Client: The target is a GOLD domain-containing protein from Christiangramia: MRTSLNLLFIALFVLMNVSCNEDDVETDCITGEVALIDKVEAPETAMVNETVSIDVTFLIKNTCGSFTDFKESSTEEGKIIEVLVAYFGCNCAQAIKKDTRTYEFTPRSAGVYQLNFRSSTNELITINIEVTEQS

My starting binder is a nanobody, numbered sequentially along its chain: EVQLVESGGGLVQPGGSLRLSCVGSGRVFSDQDLGWYRQAPGQEPEFLARIDPEGDPEYADSVKGRFTISRDLAKSTVYLQMDYLKPEDTAVYYCNAFSERTRVYAWGQGTQVTVSS

A model of the two together, with the target as the first chain:
Amino acid sequence: MRTSLNLLFIALFVLMNVSCNEDDVETDCITGEVALIDKVEAPETAMVNETVSIDVTFLIKNTCGSFTDFKESSTEEGKIIEVLVAYFGCNCAQAIKKDTRTYEFTPRSAGVYQLNFRSSTNELITINIEVTEQS
Amino acid sequence: EVQLVESGGGLVQPGGSLRLSCVGSGRVFSDQDLGWYRQAPGQEPEFLARIDPEGDPEYADSVKGRFTISRDLAKSTVYLQMDYLKPEDTAVYYCNAFSERTRVYAWGQGTQVTVSS
């Protein structure tokens, strides 16, 4: 009976296709880190209720890396901001690249805002922004 | 030291719901920032939700009202409840944890969510 053989061959082919799509995610090679910051470009002054944009340039170690987040924390010495990156993949070209992302905030009161960008494990880039009332 | 394992992904029809779980092997979730991201093929990871050490959640605008992050500290687990799923929600979903104390930024292996009719 020729039809039974054809059905078996088709079913086997479908199963092989499903197996080929089982998992293309490289889960063993997903890592995160705090990135090294190359430079920070910020205004010196701003107004209350005006969004402040700060350009942060940081290093990505290889071609698998992507920006994921700005991490904020508060300390006795002011706000600390870190760049978080994640690397997806096991086979990544060892090409260091720079990426620039904008950190934004909208101050709701006048004053001097001290922002400390962690440039490396023990180094901070300190930015002071004088925020005044709108006139 | 923190190992993260996601589960609960799968195939679901549009309009359906899924609950993702992320279990940590470490005992200290209470002092970590916990988050959910997703990545579709050829795109950068997309932030979805986070919950800070105080238990305060934050959501991306694209999922606000449909997704809910929560945690169970006794089980070292963070959850993502996903309702009213759309084909555009198809992606690999990742949990992560960041420790201010150690600066360890840990990621899980991901779980596939596919929304298709």
């Amino acid at each position: 009976m020729r039809t039974s053989l054809n059905l078996l061959f088709i079913a086997l082919f479908v199963l092989m296709n499903v197996s080929c799509n089982e998992d293309d995610v490289e889960t063993d090679c997903i890592t995160g880190e705090v990135a090294l910051i190359d430079k920070v470009e910020a205004p010196e002054t701003a107004m209350v209720n005006e969004t402040v944009s700060i350009d942060v340039t940081f290093l990505i170690k290889n071609t698998c890396g992507s920006f994921t987040d700005f991490k904020e924390s508060s300390t006795e010495e002011g706000k600390i901001i870190e760049v978080l990156v994640a690397y997806f993949g096991c086979n990544c070209a060892q090409a260091i690249k720079k990426d620039t992302r904008t950190y934004e905030f909208t101050p709701r009161s006048a004053g001097v805002y001290q922002l400390n960008f962690r440039s490396s494990t023990n180094e901070l880039i300190t930015i002071n922004i004088e925020v005044t009332e709108q006139s | 030291e923190v190992q993260l394992v996601e589960s609960g992904g799968g195939l679901v029809q549009p309009g359906g719901s899924l609950r993702l779980s992320c279990v940590g092997s470490g005992r200290v979730f209470s002092d970590q920032d916990l988050g959910w991201y997703r990545q579709a093929p050829g795109q950068e990871p997309e932030f979805l939700a986070r919950i800070d050490p105080e238990g305060d959640p934050e959501y991306a605008d694209s999922v606000k009202g449909r997704f809910t992050i929560s945690r169970d500290l006794a089980k070292s687990t963070v959850y993502l409840q996903m309702d009213y799923l759309k084909p555009e929600d198809t992606a690999v979903y990742y949990c992560n944890a960041f420790s201010e104390r150690t600066r360890v930024y840990a990621w899980g292996q991901g779980t596939q969510v596919t929304v298709s009719s």

Where does it sit?

Consultant: Across a face of target strands. Its framework covers the target's Ile30, Thr68 and Phe88, CDR3 lies over Gly32 to Val34 and Leu84, and salt bridges reach Asp69, Lys71, Glu82 and Arg101. Every structure and outcome here comes from computer prediction rather than an assay.

Client: Call the best design so far the parent. Its Asp56, in CDR2, has no lasting target contact. Is D56I likely to gain or lose affinity?

Consultant: Likely neither; predicted affinity holds. Isoleucine finds no partner either, which probably makes the lost charge harmless.

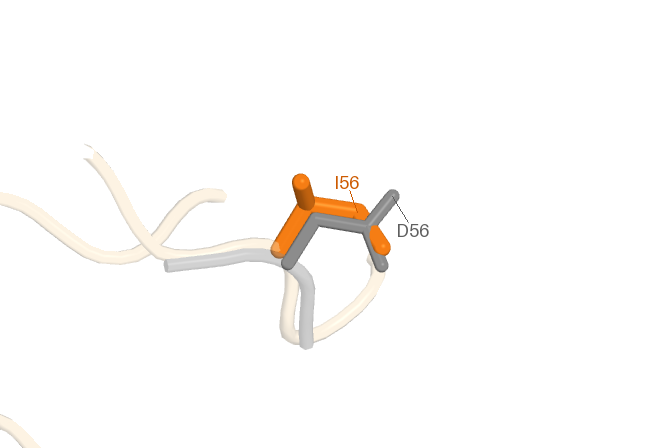
D56I, with the old side chain gray and the new orange; target residues, blue in these close-ups, are too distant to appear. Here and below, any dashes link polar atoms that lie close in one sampled model; a bond that most other predictions lack is treated as absent in the text.

Client: The binder's Arg103, in CDR3, forms a salt bridge with the target's Glu82 but sits near the like-charged Arg118. With R103Q alone, would binding remain the same?

Consultant: No, it is predicted to decrease. Glutamine makes no stable contact, so the bridge seems to go uncompensated.

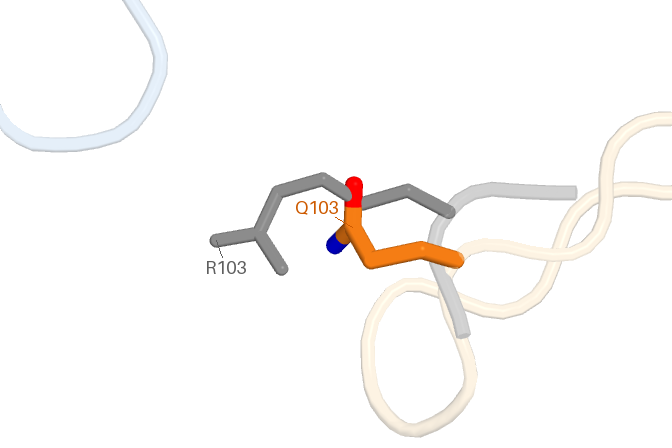
R103Q, with the old binder laid onto the new pose and no target residue in range.

Client: The binder's Arg50, in CDR2, pairs with the target's Asp69. Its Tyr105, in CDR3, rests on Gly32, Glu33, Leu84 and Val85 and hydrogen-bonds to Thr68. Would R50F with Y105T tighten or loosen the grip?

Consultant: Loosen it greatly, by prediction. No reliable docked arrangement emerges. A charge and a broad ring disappear together, so neither edit can be singled out.

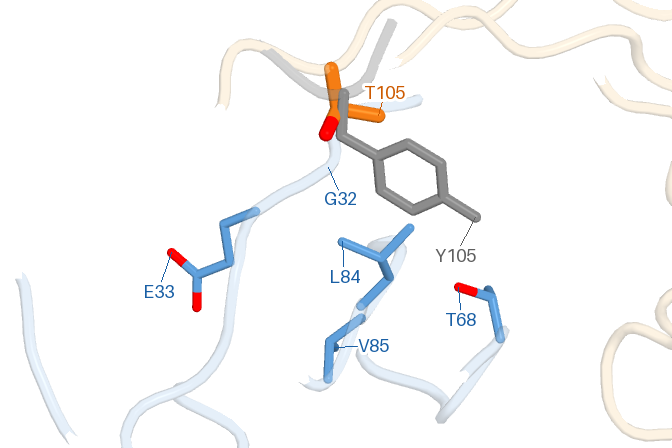
Y105T with target Gly32, Glu33, Thr68, Leu84 and Val85.

Client: Does R103L, giving up the bridge to the target's Glu82, gain or lose affinity?

Consultant: Predicted affinity stays about level. Leucine settles against the target's Val34, Arg118 and Thr121, and that packing plausibly repays the lost bridge. The parent stays.

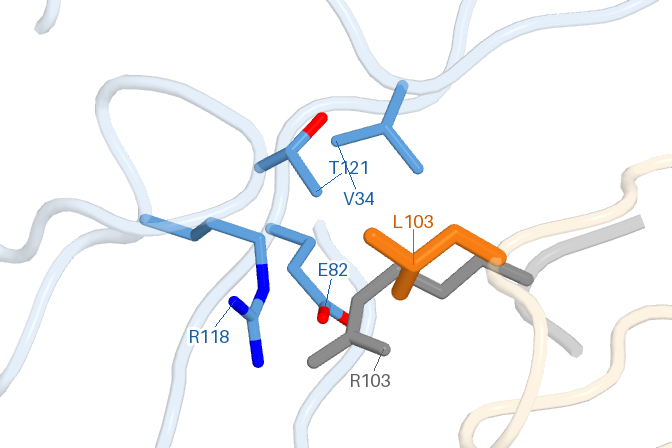
R103L with target Val34, Glu82, Arg118 and Thr121.

Client: If R103T replaces that same bridging arginine, would binding remain the same?

Consultant: No, the prediction is a decrease. Threonine only grazes the target's Glu33 and Val34, and is probably too short to pack as leucine does.

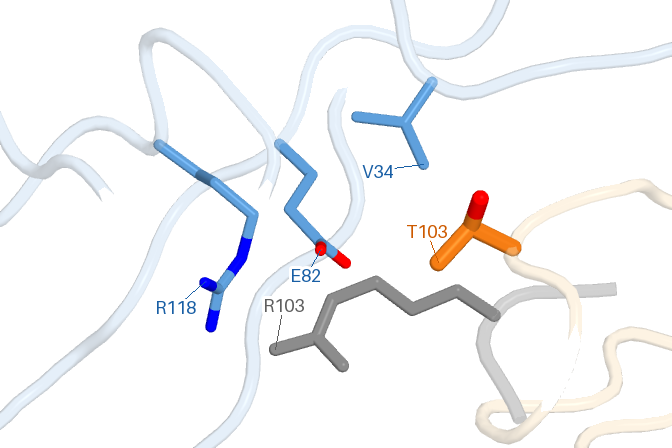
R103T with target Val34, Glu82 and Arg118.

Client: Would R103S with Y105W, replacing both the Glu82 partner and the tyrosine over the target's strands, tighten or loosen the grip?

Consultant: The modelled grip is far looser. Serine finds no partner, while tryptophan touches the target's Gly32 and Leu84 but loses Glu33, Val85 and the Thr68 hydrogen bond. Either edit could contribute.

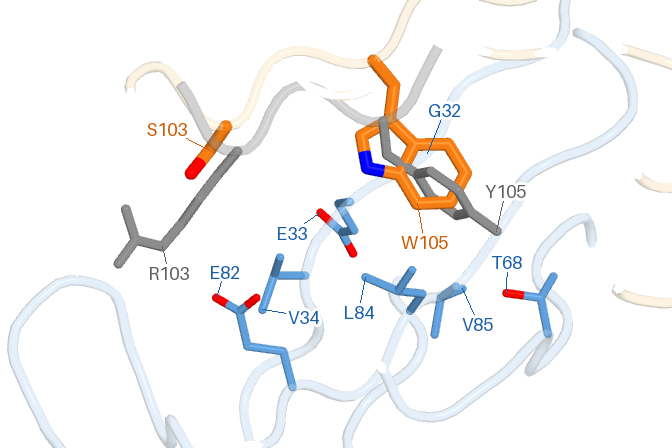
R103S and Y105W with target Gly32, Glu33, Val34, Thr68, Glu82, Leu84 and Val85.

Client: The binder's Asp33, in CDR1, forms a salt bridge with the target's Lys71. Is D33T likely to gain or lose affinity?

Consultant: Likely to lose it, the prediction says. Threonine touches Lys71 but cannot pair with its charge, a plausible cost.

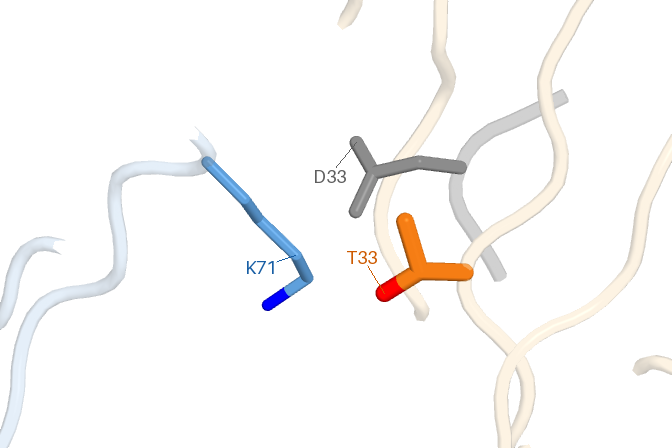
D33T with target Lys71.

Client: With R103A removing the side chain that reaches the target's Glu82, would binding remain the same?

Consultant: No, computed binding falls. Alanine holds no contact and the binder shifts position, suggesting that relief from repulsion by the target's Arg118 is not enough.

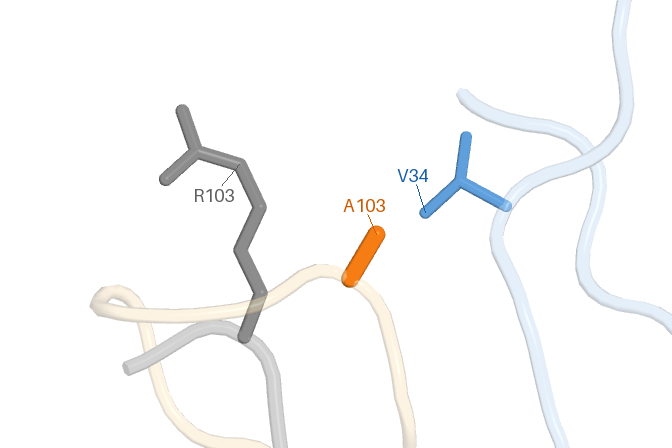
R103A with target Val34, the old binder laid onto the new pose.

Client: The binder's Phe98, in CDR3, lies against the target's Val34, Lys71 and Leu84. Would F98L tighten or loosen the grip?

Consultant: Neither, as modelled. Leucine keeps only Lys71, so the ring appears dispensable. The parent stays.

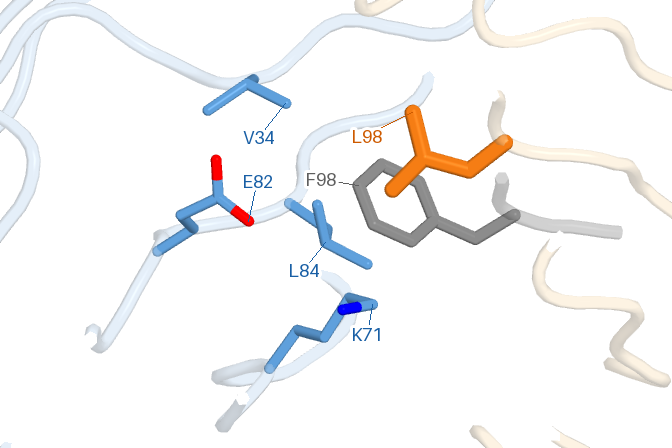
F98L with target Val34, Lys71, Glu82 and Leu84.

Client: D33E lengthens the acid paired with the target's Lys71. Does it gain or lose affinity?

Consultant: It is expected to lose affinity. Glutamate keeps the bridge and also leans on Lys71, so its contacts don't explain the loss. Aspartate's shorter reach may simply fit better.

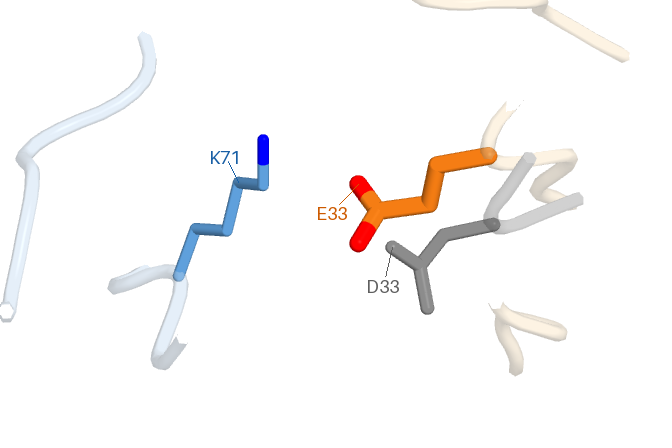
D33E with target Lys71.

Client: R103E reverses the charge between the target's Glu82 and Arg118. Would binding remain the same?

Consultant: No, it is predicted to drop. Glutamate pairs with nothing, not even Arg118, and the binder's Glu100 loses its bridge to the target's Lys71. Repulsion from Glu82 may contribute.

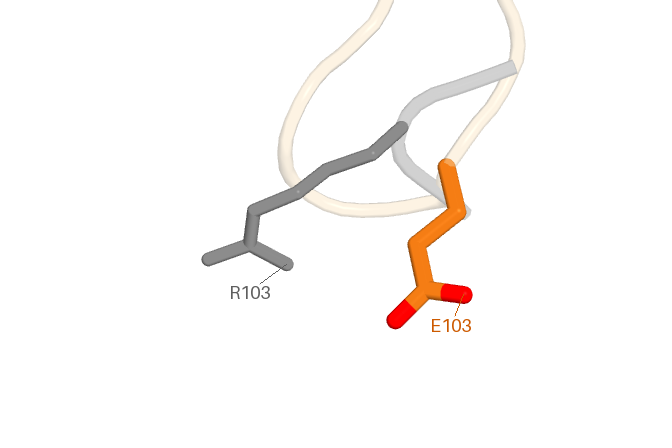
R103E, with the old binder laid onto the new pose and no target residue in range.

Client: Would Y105H, changing the ring that spans the target's Gly32, Glu33, Thr68, Leu84 and Val85, tighten or loosen the grip?

Consultant: Loosen it, by prediction. Histidine keeps only Gly32 and Glu33. Its polar ring may suit this partly nonpolar patch poorly.

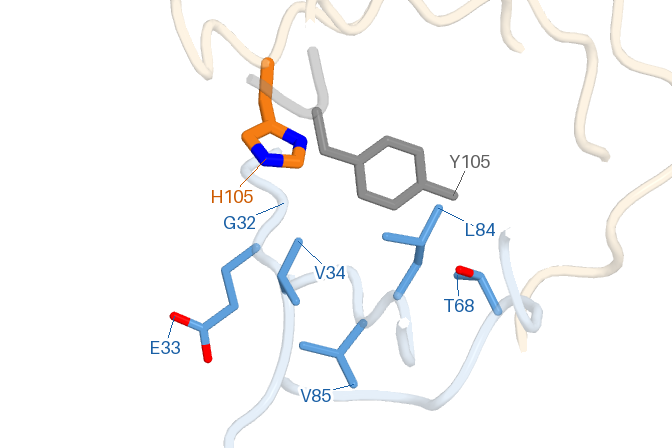
Y105H with target Gly32, Glu33, Val34, Thr68, Leu84 and Val85.

Client: What about F98L with Y105I, replacing both rings that touch the target's Leu84? Gain or loss?

Consultant: A predicted gain, and this variant becomes the parent. Leu98 touches the target's Lys71, and Ile105 touches Gly32 and Glu33. F98L alone is neutral, which points to isoleucine or the combination. The contacts don't explain the gain, though a β-branched side chain may favor a strand-like backbone. The binder's Tyr37 also moves its hydrogen bond from the target's Thr68 to Asp69, but does so in weaker variants too.

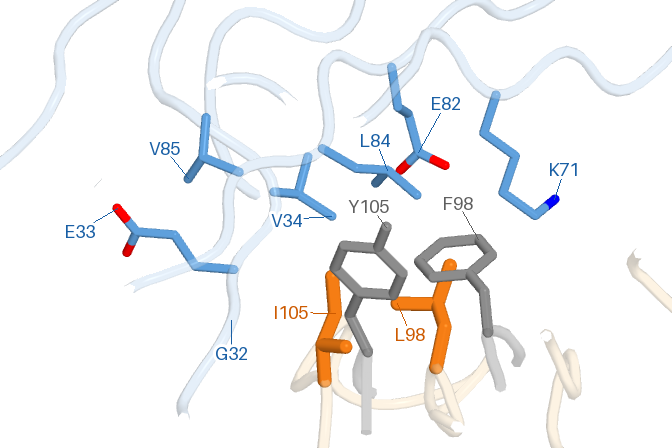
F98L and Y105I with target Gly32, Glu33, Val34, Lys71, Glu82, Leu84 and Val85.

Client: In this parent, Arg50 pairs with the target's Asp69 and leans on Lys71. With R50L alone, would binding remain the same?

Consultant: No, predicted binding falls sharply, leaving no dependable placement on the target. Both variants with a nonpolar residue here end this way, suggesting that the Asp69 bridge anchors the complex.

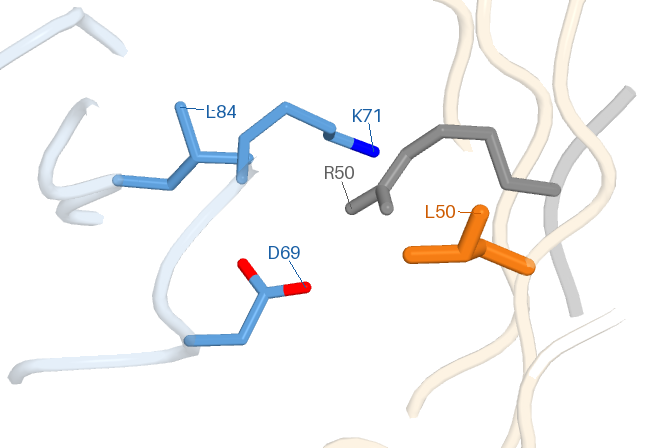
R50L with target Asp69, Lys71 and Leu84.

Client: The parent's Arg103 still bridges to the target's Glu82, near the positive Lys71 and Arg118. Would R103Y tighten or loosen the grip?

Consultant: Tighten it, by prediction, so the edit carries forward. Tyrosine lies against the target's Val34, Arg118 and Thr121 and hydrogen-bonds to Arg118. Backbone hydrogen bonds also form from binder Tyr103 to target Val34 and from binder Ile105 to target Gly32. The ring probably replaces repulsion with packing while CDR3 pairs along the target strand.

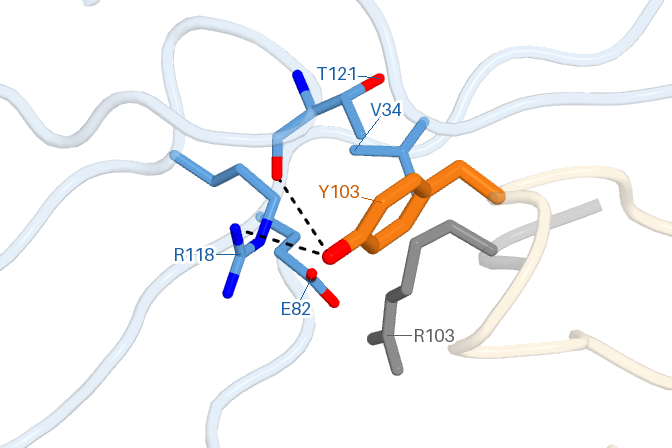
R103Y with target Val34, Glu82, Arg118 and Thr121.

Client: The parent's Ile105 now touches the target's Gly32, Glu33 and Leu84, alongside that backbone bond. Does I105F gain or lose affinity?

Consultant: It is predicted to lose affinity. Phenylalanine keeps those contacts, but the binder's Pro45 and Trp107 come off the target's Thr68. The ring's bulk may disturb the framework's seating.

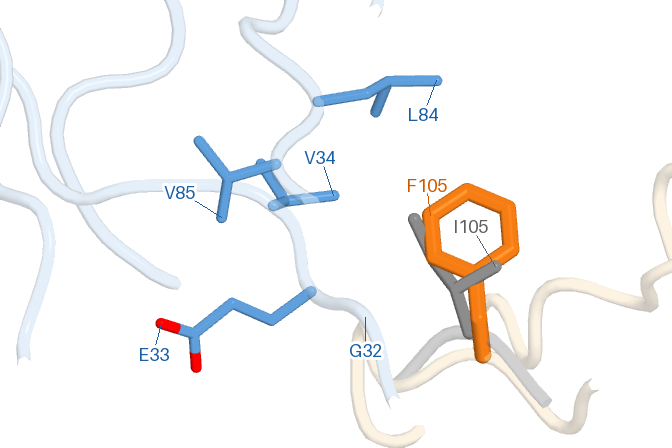
I105F with target Gly32, Glu33, Val34, Leu84 and Val85.

Client: The binder's Val104, in CDR3, only brushes the target's Gly32. With V104K alone, would binding remain the same?

Consultant: No, computed binding increases, making this the parent. Lysine forms a salt bridge with the target's Glu33, which apparently outweighs sitting near the positive Lys61.

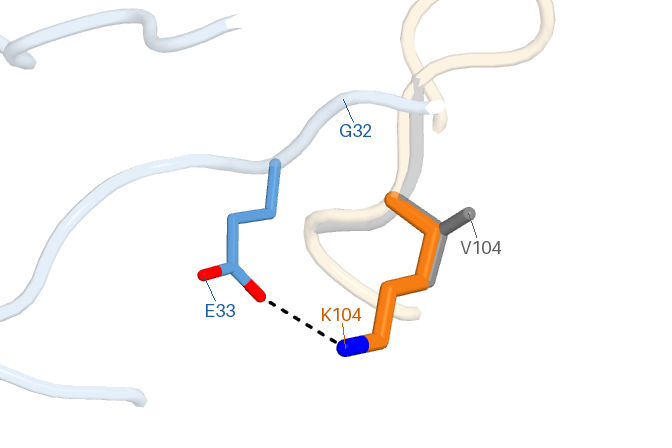
V104K with target Gly32 and Glu33.

Client: The parent's Tyr103 packs against and hydrogen-bonds to the target's Val34, Arg118 and Thr121. Would Y103P tighten or loosen the grip?

Consultant: Loosen it, as modelled. Proline retains just the backbone bond to Val34, and the bridges from binder Glu100 to target Lys71 and from binder Lys104 to target Glu33 disappear. Losing the ring and constraining the loop could both matter.

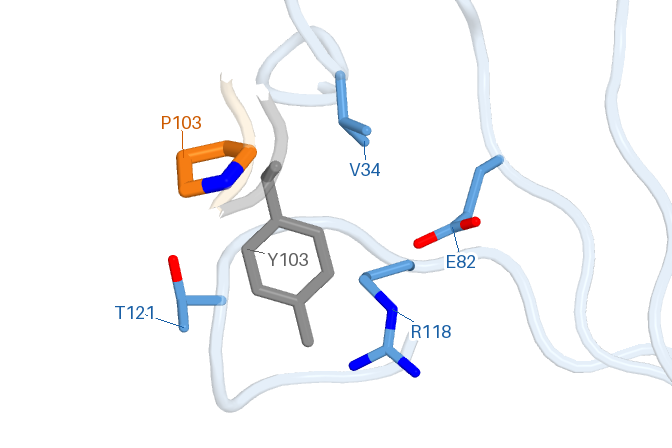
Y103P with target Val34, Glu82, Arg118 and Thr121.

Client: Which design is best overall?

Consultant: The one carrying F98L, R103Y, V104K and Y105I, which has a confidently modelled interface and is predicted to bind far better than the start: EVQLVESGGGLVQPGGSLRLSCVGSGRVFSDQDLGWYRQAPGQEPEFLARIDPEGDPEYADSVKGRFTISRDLAKSTVYLQMDYLKPEDTAVYYCNALSERTYKIAWGQGTQVTVSS

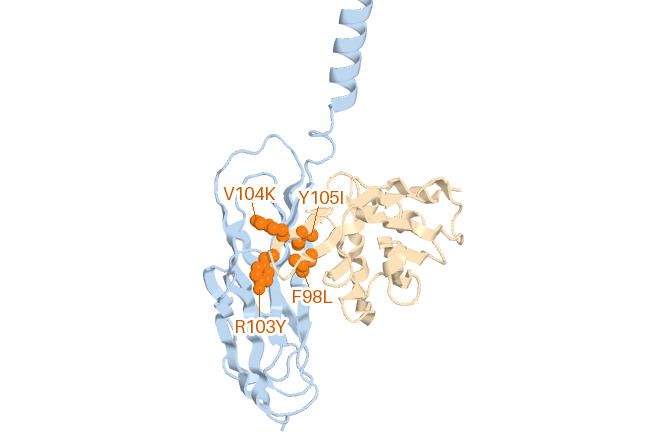
The final complex, with the target pale blue, the binder pale orange and the changed side chains as orange spheres.

Client: So what does this target want from a binder?

Consultant: The predictions favor Arg50 facing the target's Asp69, and the short acid Asp33 facing its Lys71. In CDR3, they favor a backbone paired with the target's Gly32 and Val34, with tyrosine at 103 to cover Val34, Arg118 and Thr121, lysine at 104 for Glu33, and isoleucine at 105 alongside Leu98. The binder's Tyr37, Pro45, Tyr94 and Trp107 cover the target's Ile30, Thr68 and Phe88, though no variant tests them.

They disfavor nonpolar residues at binder position 50, threonine or glutamate at 33, and rings in place of Ile105. At 103, avoid small residues, glutamine, glutamate and proline: giving up the bridge to the target's Glu82 appears worthwhile only when good packing takes its place.